Sequence edits to an antibody Fv modelled against a restriction endonuclease

The starting design is an antibody Fv set against a restriction endonuclease sequence from Gammaproteobacteria. All structures and outcomes here come from computational prediction, and none has been tested in the laboratory.

Target: MMHWLRQWFKKNDKDSNWIADVSIAGLQHYRGNDLAELIKIGDELQLAQQPDNQHDAHAIVVLWHNNKIGYIPRALAKEINQQIESGVPIAAKIIDLNSVRFGRKWIKIRLSARA

Starting design: VH: QVQLPESGPRLVKPSETLSLTCSVSGESISSRYRIWTWIRQHPGKGLEWIGNIAANRLTGYSPSLKTRLTISIDTSKNQFYLRLNSATAADTAVYYCARLQKEYDEDGDEQVNMSVWGQGTTVTVSS VL: DIVMTQSPLSLPVTPGEPASISCRSSQSLLDSDGKNYLDWYLQKPGQSPQLLIYLGSNRFSGVPDRFSGSGSGTYFTLKISRVEAEDVGVYYCMQIYTPLFTFGQGTKVEIK

In silico complex, binder last:
Amino acid sequence: MMHWLRQWFKKNDKDSNWIADVSIAGLQHYRGNDLAELIKIGDELQLAQQPDNQHDAHAIVVLWHNNKIGYIPRALAKEINQQIESGVPIAAKIIDLNSVRFGRKWIKIRLSARA
Amino acid sequence: QVQLPESGPRLVKPSETLSLTCSVSGESISSRYRIWTWIRQHPGKGLEWIGNIAANRLTGYSPSLKTRLTISIDTSKNQFYLRLNSATAADTAVYYCARLQKEYDEDGDEQVNMSVWGQGTTVTVSS
Amino acid sequence: DIVMTQSPLSLPVTPGEPASISCRSSQSLLDSDGKNYLDWYLQKPGQSPQLLIYLGSNRFSGVPDRFSGSGSGTYFTLKISRVEAEDVGVYYCMQIYTPLFTFGQGTKVEIK
């Protein structure tokens, strides 16, 4: 990352619980059922570790009311697992859903440390 | 969903100060990894960057505007502002606010991008 | 200040054919982190600009595969492999290599 961006992005000591905004990997389609009508921006999500996943020992499943909707991206999953294992509870919320730009849909979530 | 509505007087008299507000909704303006930006577009012309501000109050100003330009932030109101002194007809434009951010894509790759823009507001500087 | 120069400024295209837009910077946009700090935007008629490509070659989420960015240092190219009617508008490159951003002049793409 560029030096000037690192300076401008320096952490404010007062706002330290934010971790990352991330697009869900392996997005599960929910179109055309009751689930699609129920998922909303602001909904809280569950994170479930999958240490026995044969493709990624750090895999983290993203769940909406016990329905799998995807994964934390592989490149980020190890870091998030380390925070969970260190005793930091991680909250996840939907922050963007069903974008109409270019006719494609995606789900963005915000990861933050619970107090 | 973050939204960045611009507001302020649509008509400004020459020599007066052009003042605009960008109201940030859907997140705190103090959220980490955010840079708040003003951009304008003259009628029938291209995009022109005006300036940036971060919640730690670091600023960057366009060299052509910097002698007349102030960008400020009020975290308690979740707003940032544009003030351009000594307005002339050459300041007539559509004004946009936008957000530069760091985020992670679906592959987990770090990205720095300016993907969030306001709808724009037209300001006319005329007698 | 970094000057960004786009070519061509006007690009009439036939639907289904490829299109190519170039952007040249007055200095290198490649950082020691190996990334090029150059973005591409599309402004459709009557709309705010929307991000297509960030950091030289990365498609933003939801951007169709027909858009691709390439290049490094001082010379960058945006390609549309098969132009569609919805691709009309003005394309801009922008550098964020410094905190003082600059846009290219824009390339108007229209169906002939």

Numbering runs sequentially along each chain, not by an antibody scheme. Binder residues are marked VH or VL, and unmarked residues belong to the target. Both chains surround the target's N-terminal helix, with VL against Met2, Trp4 and Leu5, and VH against Trp8 and Phe9. VH CDR-H1 reaches Trp18 and Arg110, while VH Tyr104 in CDR-H3 pairs backbone to backbone with the target strand at Asp21 and Ser23. Each variant is compared with the template, the best design so far, which initially is this one.

1. VH I35E/L100Y changes Ile35 of VH CDR-H1, which packs against target Trp4, Trp8 and Phe9, and Leu100 of VH CDR-H3, which only grazes Trp4 and Leu5. The variant is expected to be a much weaker binder and is dropped. It cannot be placed on the target with confidence. A carboxylate probably suits this aromatic cluster poorly, though crowding by the tyrosine could also be responsible.

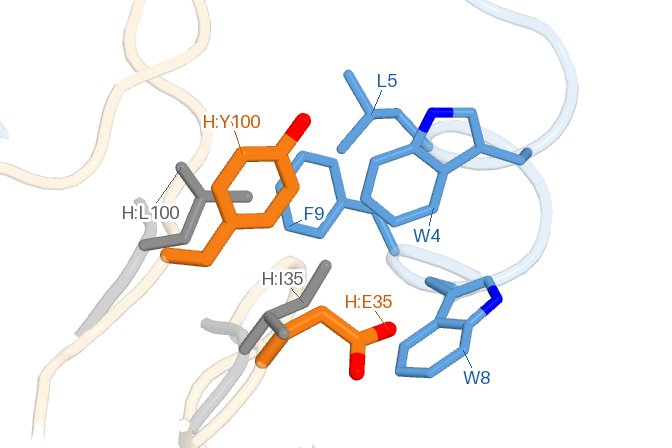
VH I35E/L100Y laid onto the template's pose near target Trp4, Leu5, Trp8 and Phe9, with old side chains gray, new ones orange and target residues blue. Here and below, any dashes link polar atoms that lie close in one sampled model; the text follows the consensus of the predictions, so the two can differ.

2. VL Y37F removes the hydroxyl from a CDR-L1 tyrosine that hydrogen-bonds to the target Met2 backbone and packs on Met2 and Leu5. The edit is predicted to be tolerated, without gain, and the template stays. Phenylalanine keeps the packing but loses the hydrogen bond, suggesting that the ring matters more.

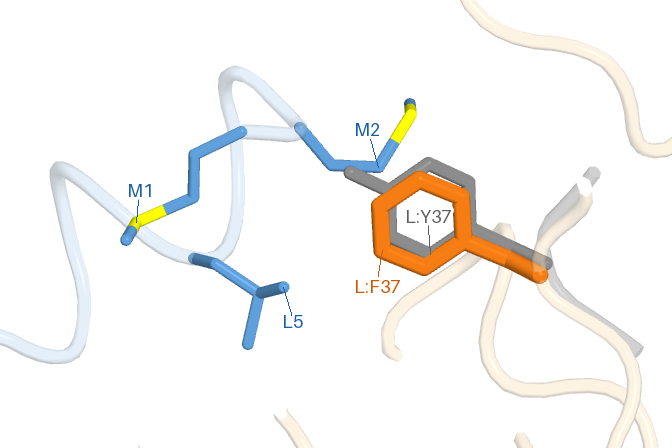
VL Y37F beside target Met1, Met2 and Leu5.

3. VH E27D shortens a CDR-H1 glutamate that forms a salt bridge with target Arg110. Predicted binding is essentially unchanged, and the edit is not kept. Aspartate makes the same bridge, so either length of acid appears to serve.

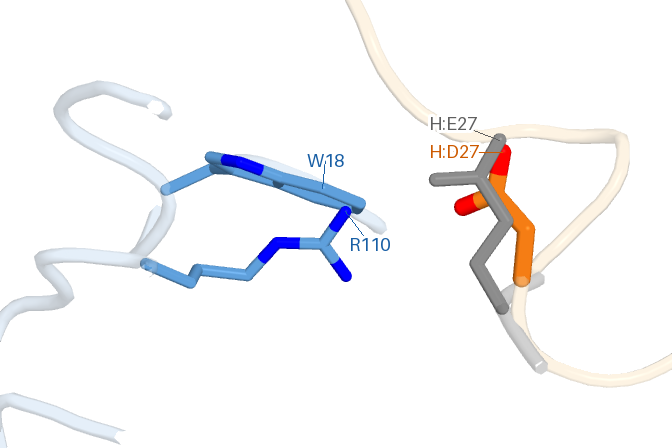
VH E27D with target Trp18 and Arg110.

4. VH S31G removes a CDR-H1 side chain that only brushes target Arg110. This variant is superior by the score and becomes the template. The glycine lies marginally against Asp13, and VL Pro99 loses contact with Trp8. These contacts do not explain the gain, which may come from glycine's greater backbone freedom.

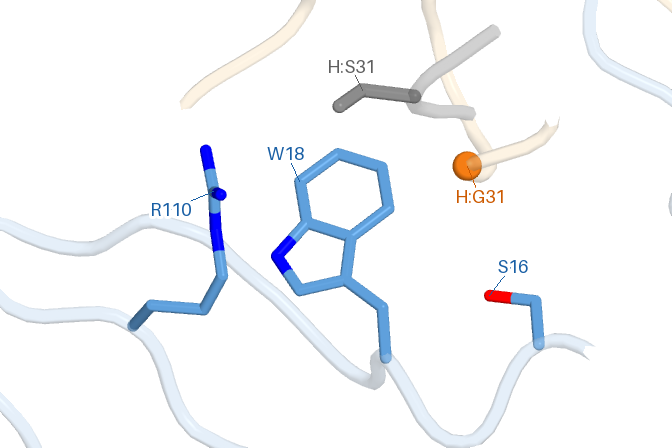
VH S31G near target Ser16, Trp18 and Arg110.

5. VH L58Y/K102Y replaces a CDR-H2 leucine lying on target Trp8 and a CDR-H3 lysine packed against Met1 and Phe9. The pair is predicted to be highly damaging and is discarded. Both tyrosines retain those partners, and VH Tyr58 adds Gln7, but the pose shifts and VL Tyr37 loses its Met2 hydrogen bond and Leu5 packing. Either ring may be too bulky beside the helix.

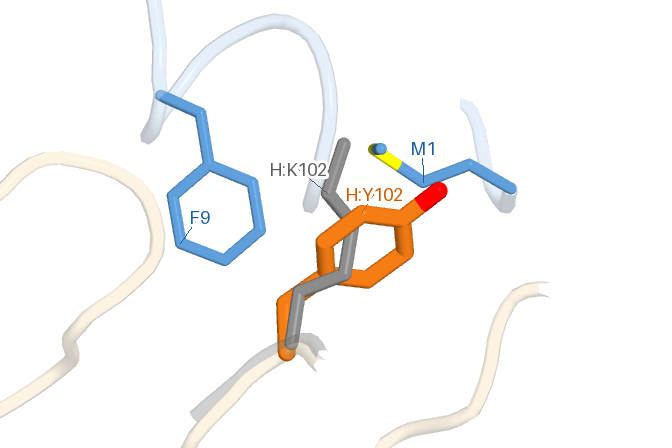
VH K102Y by target Met1 and Phe9, with the old binder laid onto the new pose.

6. VH E106D shortens a CDR-H3 glutamate that rests on target Ser23 and, in this template, forms a salt bridge with Arg104. The variant is predicted to bind more weakly, so the glutamate stays. Aspartate finds no steady partner, and nearby VH Glu103 and VH Tyr104 lose some packing on the target's strands. The shorter acid probably lacks the necessary reach.

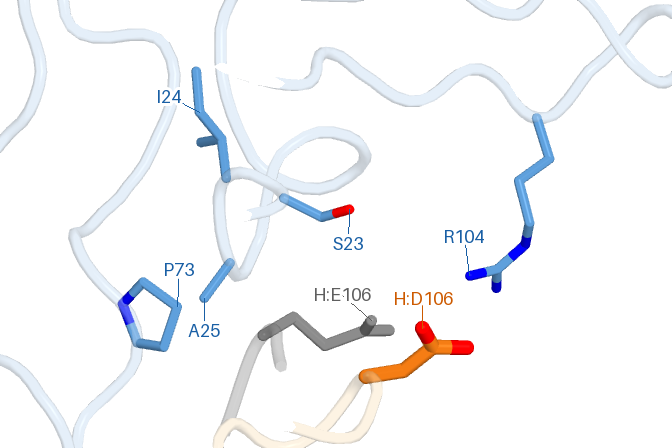
VH E106D with target Ser23, Ile24, Ala25, Pro73 and Arg104.

7. VH R34L/D107N alters a CDR-H1 arginine that packs on target Trp18 close to the like-charged Arg110, and a CDR-H3 aspartate at the fringe of Pro73 and Ala75. A stronger binder is expected, and both edits enter the template. VH Leu34 still packs on Trp18, the backbones of VH residues 31, 32 and 34 now hydrogen-bond to Asn12, and VH Asn107 remains peripheral. Relief of charge repulsion is a plausible cause, although neither edit is tested alone.

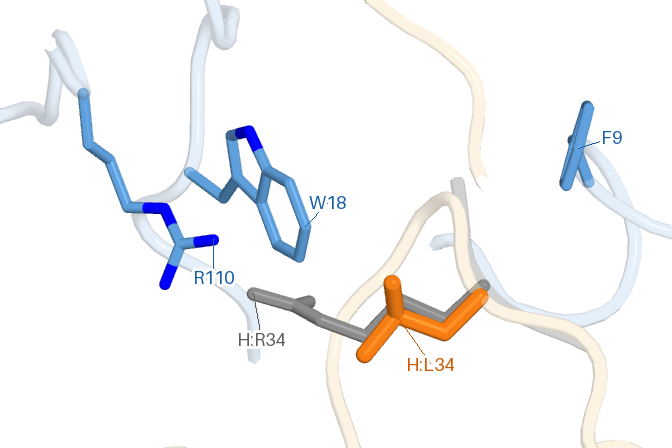
VH R34L among target Phe9, Trp18 and Arg110.

8. VH G31I/Y33F edits the glycine whose backbone bonds to target Asn12 and a CDR-H1 tyrosine packed on Phe9 and Trp18. The result is inferior by the score and is set aside. VH Phe33 keeps that packing and VH Ile31 reaches Trp18, but VH Arg32 loses its bonds to Asn12 and Asp13 and approaches the positive Lys11. A branched residue may distort the loop, though the missing hydroxyl could contribute.

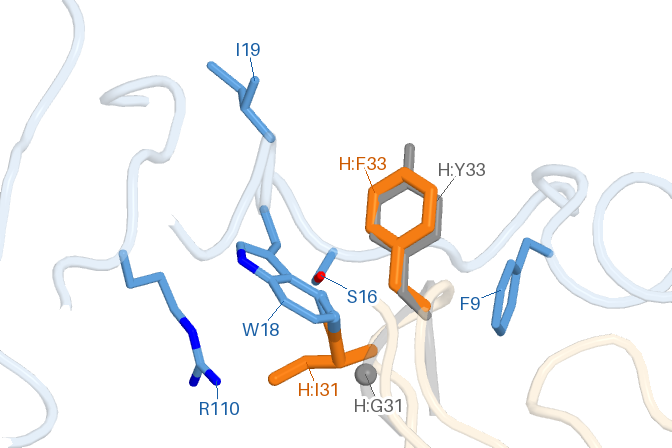
VH G31I/Y33F near target Phe9, Ser16, Trp18, Ile19 and Arg110.

9. VH L58K/G108D puts charges in place of the leucine on target Trp8 and a CDR-H3 glycine that skims Pro73 and Ala75. The variant is predicted to bind far more weakly and is not retained. VH Lys58 still meets Trp8, and VH Asp108 packs on Pro73 and bonds to the Arg74 backbone. However, the pose moves, and VH Gly31 and VH Arg32 release Asn12. The new contacts seem to cost the wider fit, with either edit a possible cause.

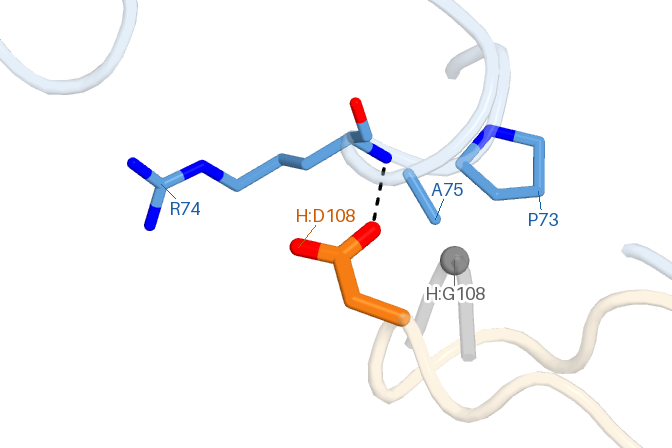
VH G108D beside target Pro73, Arg74 and Ala75.

10. VH E27A with VL P99T removes the acid paired with target Arg110 and a CDR-L3 proline lying on Trp4. By the score this variant is greatly inferior, leaving the template unchanged. VL Thr99 still touches Trp4, but VH Ala27 has no stable contact, and the pose shifts at the expense of contacts with Asn12 and Asp13. Loss of the salt bridge, of proline's rigidity, or of both may account for this.

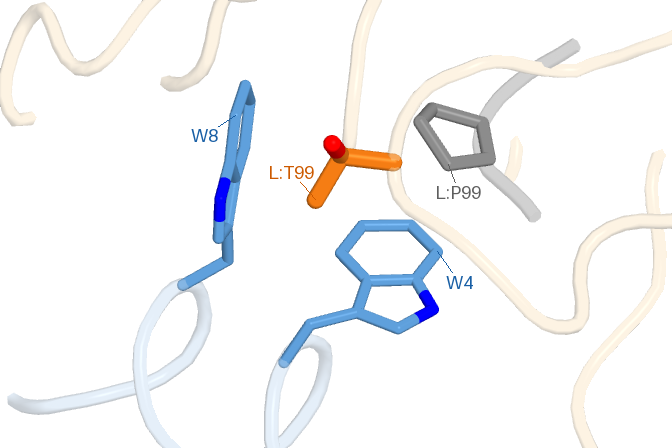
VL P99T with target Trp4 and Trp8.

11. VH Q101Y replaces a CDR-H3 glutamine that hydrogen-bonds to target Asp21. The edit is predicted to be advantageous and is carried forward. Tyrosine preserves the hydrogen bond and adds packing on Trp18 and Asp21, while VH Tyr33 gains packing and a hydrogen bond to the backbone at Ile19. A ring with a polar tip seems well matched to this partly aromatic, partly acidic surface.

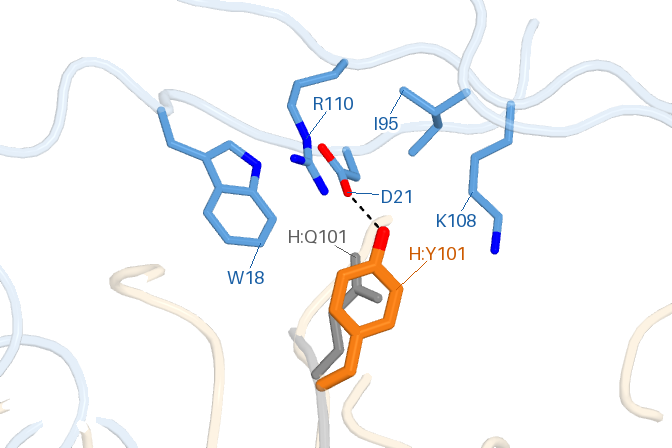
VH Q101Y with target Trp18, Asp21, Ile95, Lys108 and Arg110.

12. VH Y101I with VL D31E changes that tyrosine, which spans target Trp18 and Asp21, and a CDR-L1 aspartate against Met2. The variant is expected to be a far weaker binder, and the template stands. VL Glu31 keeps the Met2 contact, whereas VH Ile101 holds only Trp18. The bonds from VH Tyr33 to Ile19 and from VH Arg32 to Asp13 also disappear. Losing Asp21 is the likelier cause, but the edits are not separated.

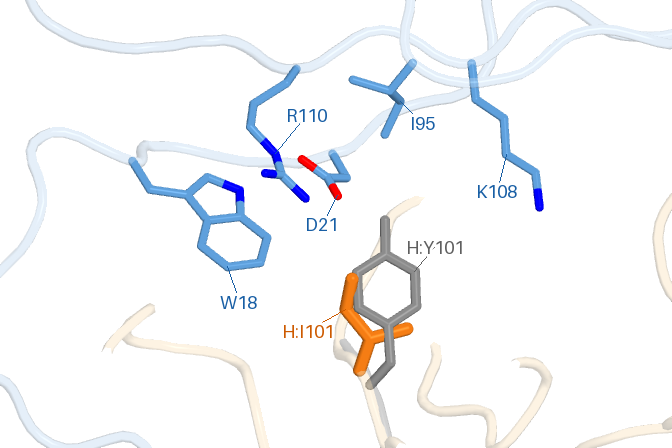
VH Y101I with target Trp18, Asp21, Ile95, Lys108 and Arg110.

13. VH N107Y enlarges a CDR-H3 residue that has only glancing contact with target Pro73 and Ala75. The score hardly moves, and asparagine is retained. Tyrosine is just as loosely engaged, so this position probably contributes little directly.

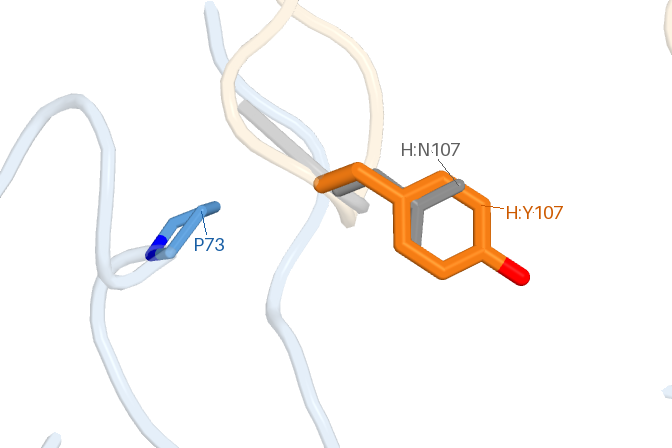
VH N107Y near target Pro73.

14. VH N52A trims a CDR-H2 asparagine that packs on target Trp8. This edit is predicted to be severely damaging and is rejected. Alanine still touches Trp8, yet VH Arg32 parts from Asp13 and VH Tyr33 loses its Ile19 hydrogen bond. The local contact does not explain so large an effect; the asparagine may help hold the neighbouring loops in place.

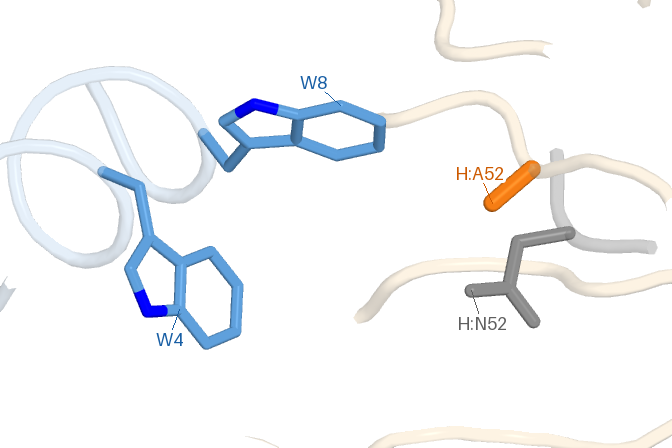
VH N52A beside target Trp4 and Trp8.

15. VL F101Q substitutes a polar residue for a CDR-L3 phenylalanine lying against target Trp4. Binding is predicted to stay about level, and the edit is not adopted. Glutamine makes no lasting contact, and VH Ile35 also loses Trp4. The tolerance suggests that this part of the packing around Trp4 is dispensable.

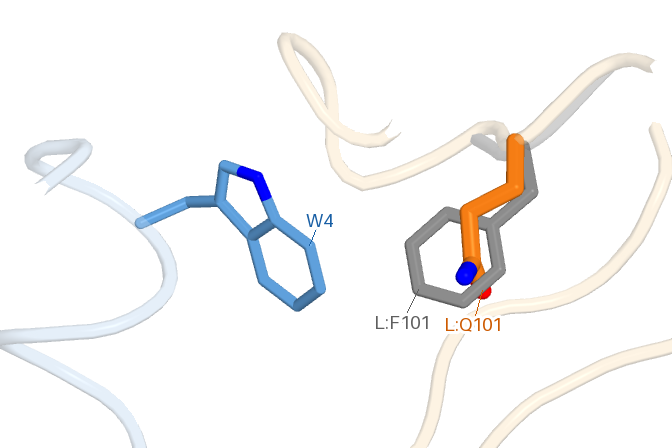
VL F101Q next to target Trp4.

16. VH E106L exchanges the CDR-H3 glutamate on target Ser23 for a hydrophobic residue. Weaker binding is predicted, and the template is kept. Leucine packs more widely, on Ser23, Ile24 and Ala25, while VL Ser61 loses Trp106 and the VH Asn56 backbone releases Asn12. Taken with the aspartate variant, this suggests a need for both length and charge, although this template shows no steady salt bridge here.

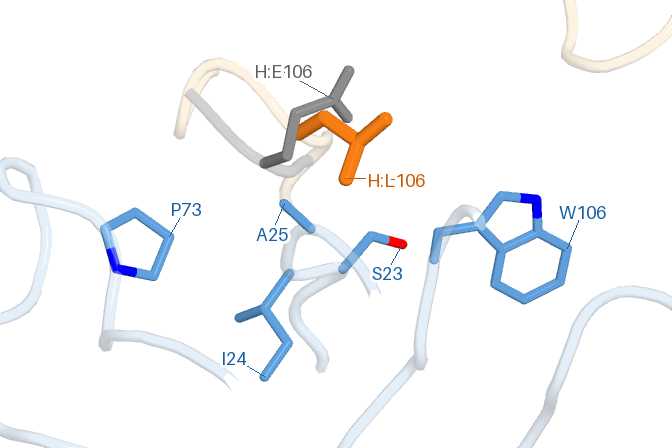
VH E106L with target Ser23, Ile24, Ala25, Pro73 and Trp106.

The best design is variant 11, which carries VH S31G/R34L/Q101Y/D107N and an unchanged VL. It is predicted to bind much more tightly than the starting design, with a confidently modelled interface.

Final design: VH: QVQLPESGPRLVKPSETLSLTCSVSGESISGRYLIWTWIRQHPGKGLEWIGNIAANRLTGYSPSLKTRLTISIDTSKNQFYLRLNSATAADTAVYYCARLYKEYDENGDEQVNMSVWGQGTTVTVSS VL: DIVMTQSPLSLPVTPGEPASISCRSSQSLLDSDGKNYLDWYLQKPGQSPQLLIYLGSNRFSGVPDRFSGSGSGTYFTLKISRVEAEDVGVYYCMQIYTPLFTFGQGTKVEIK

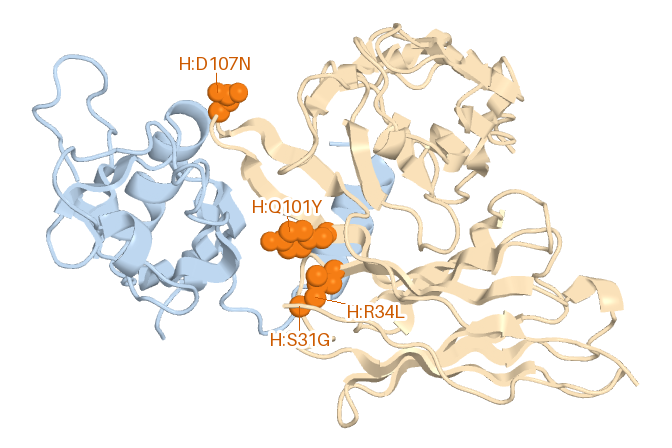
The final complex, with the target pale blue, the binder pale orange and side chains that differ from the start shown as orange spheres.

The predictions favor a binder that holds both the target's N-terminal helix and the surface running from Asn12 to Ser23. At the helix, VH Ile35, VH Asn52 and VH Leu58 lie against Trp8, and VH Lys102 against Phe9. Asparagine is strongly preferred over alanine at VH 52, and paired edits that add charge or bulk at the other positions fare poorly. VL 37 accepts either tyrosine or phenylalanine against Met2 and Leu5.

Beyond the helix, the favored residues are glycine at VH 31, leucine at VH 34 on Trp18, and an acid of either length at VH 27 facing Arg110, where a nearby positive charge seems best avoided. Tyrosine at VH 101 joins packing on Trp18 to a hydrogen bond with Asp21. VH Tyr104, never varied, maintains the strand pairing, and VH 106 does better as glutamate than as aspartate or leucine. VH 107 and VL 101 appear permissive. Throughout, the predictions give little reward for extra local contacts that come with a shifted pose or a loosened hold on Asn12 and Asp13.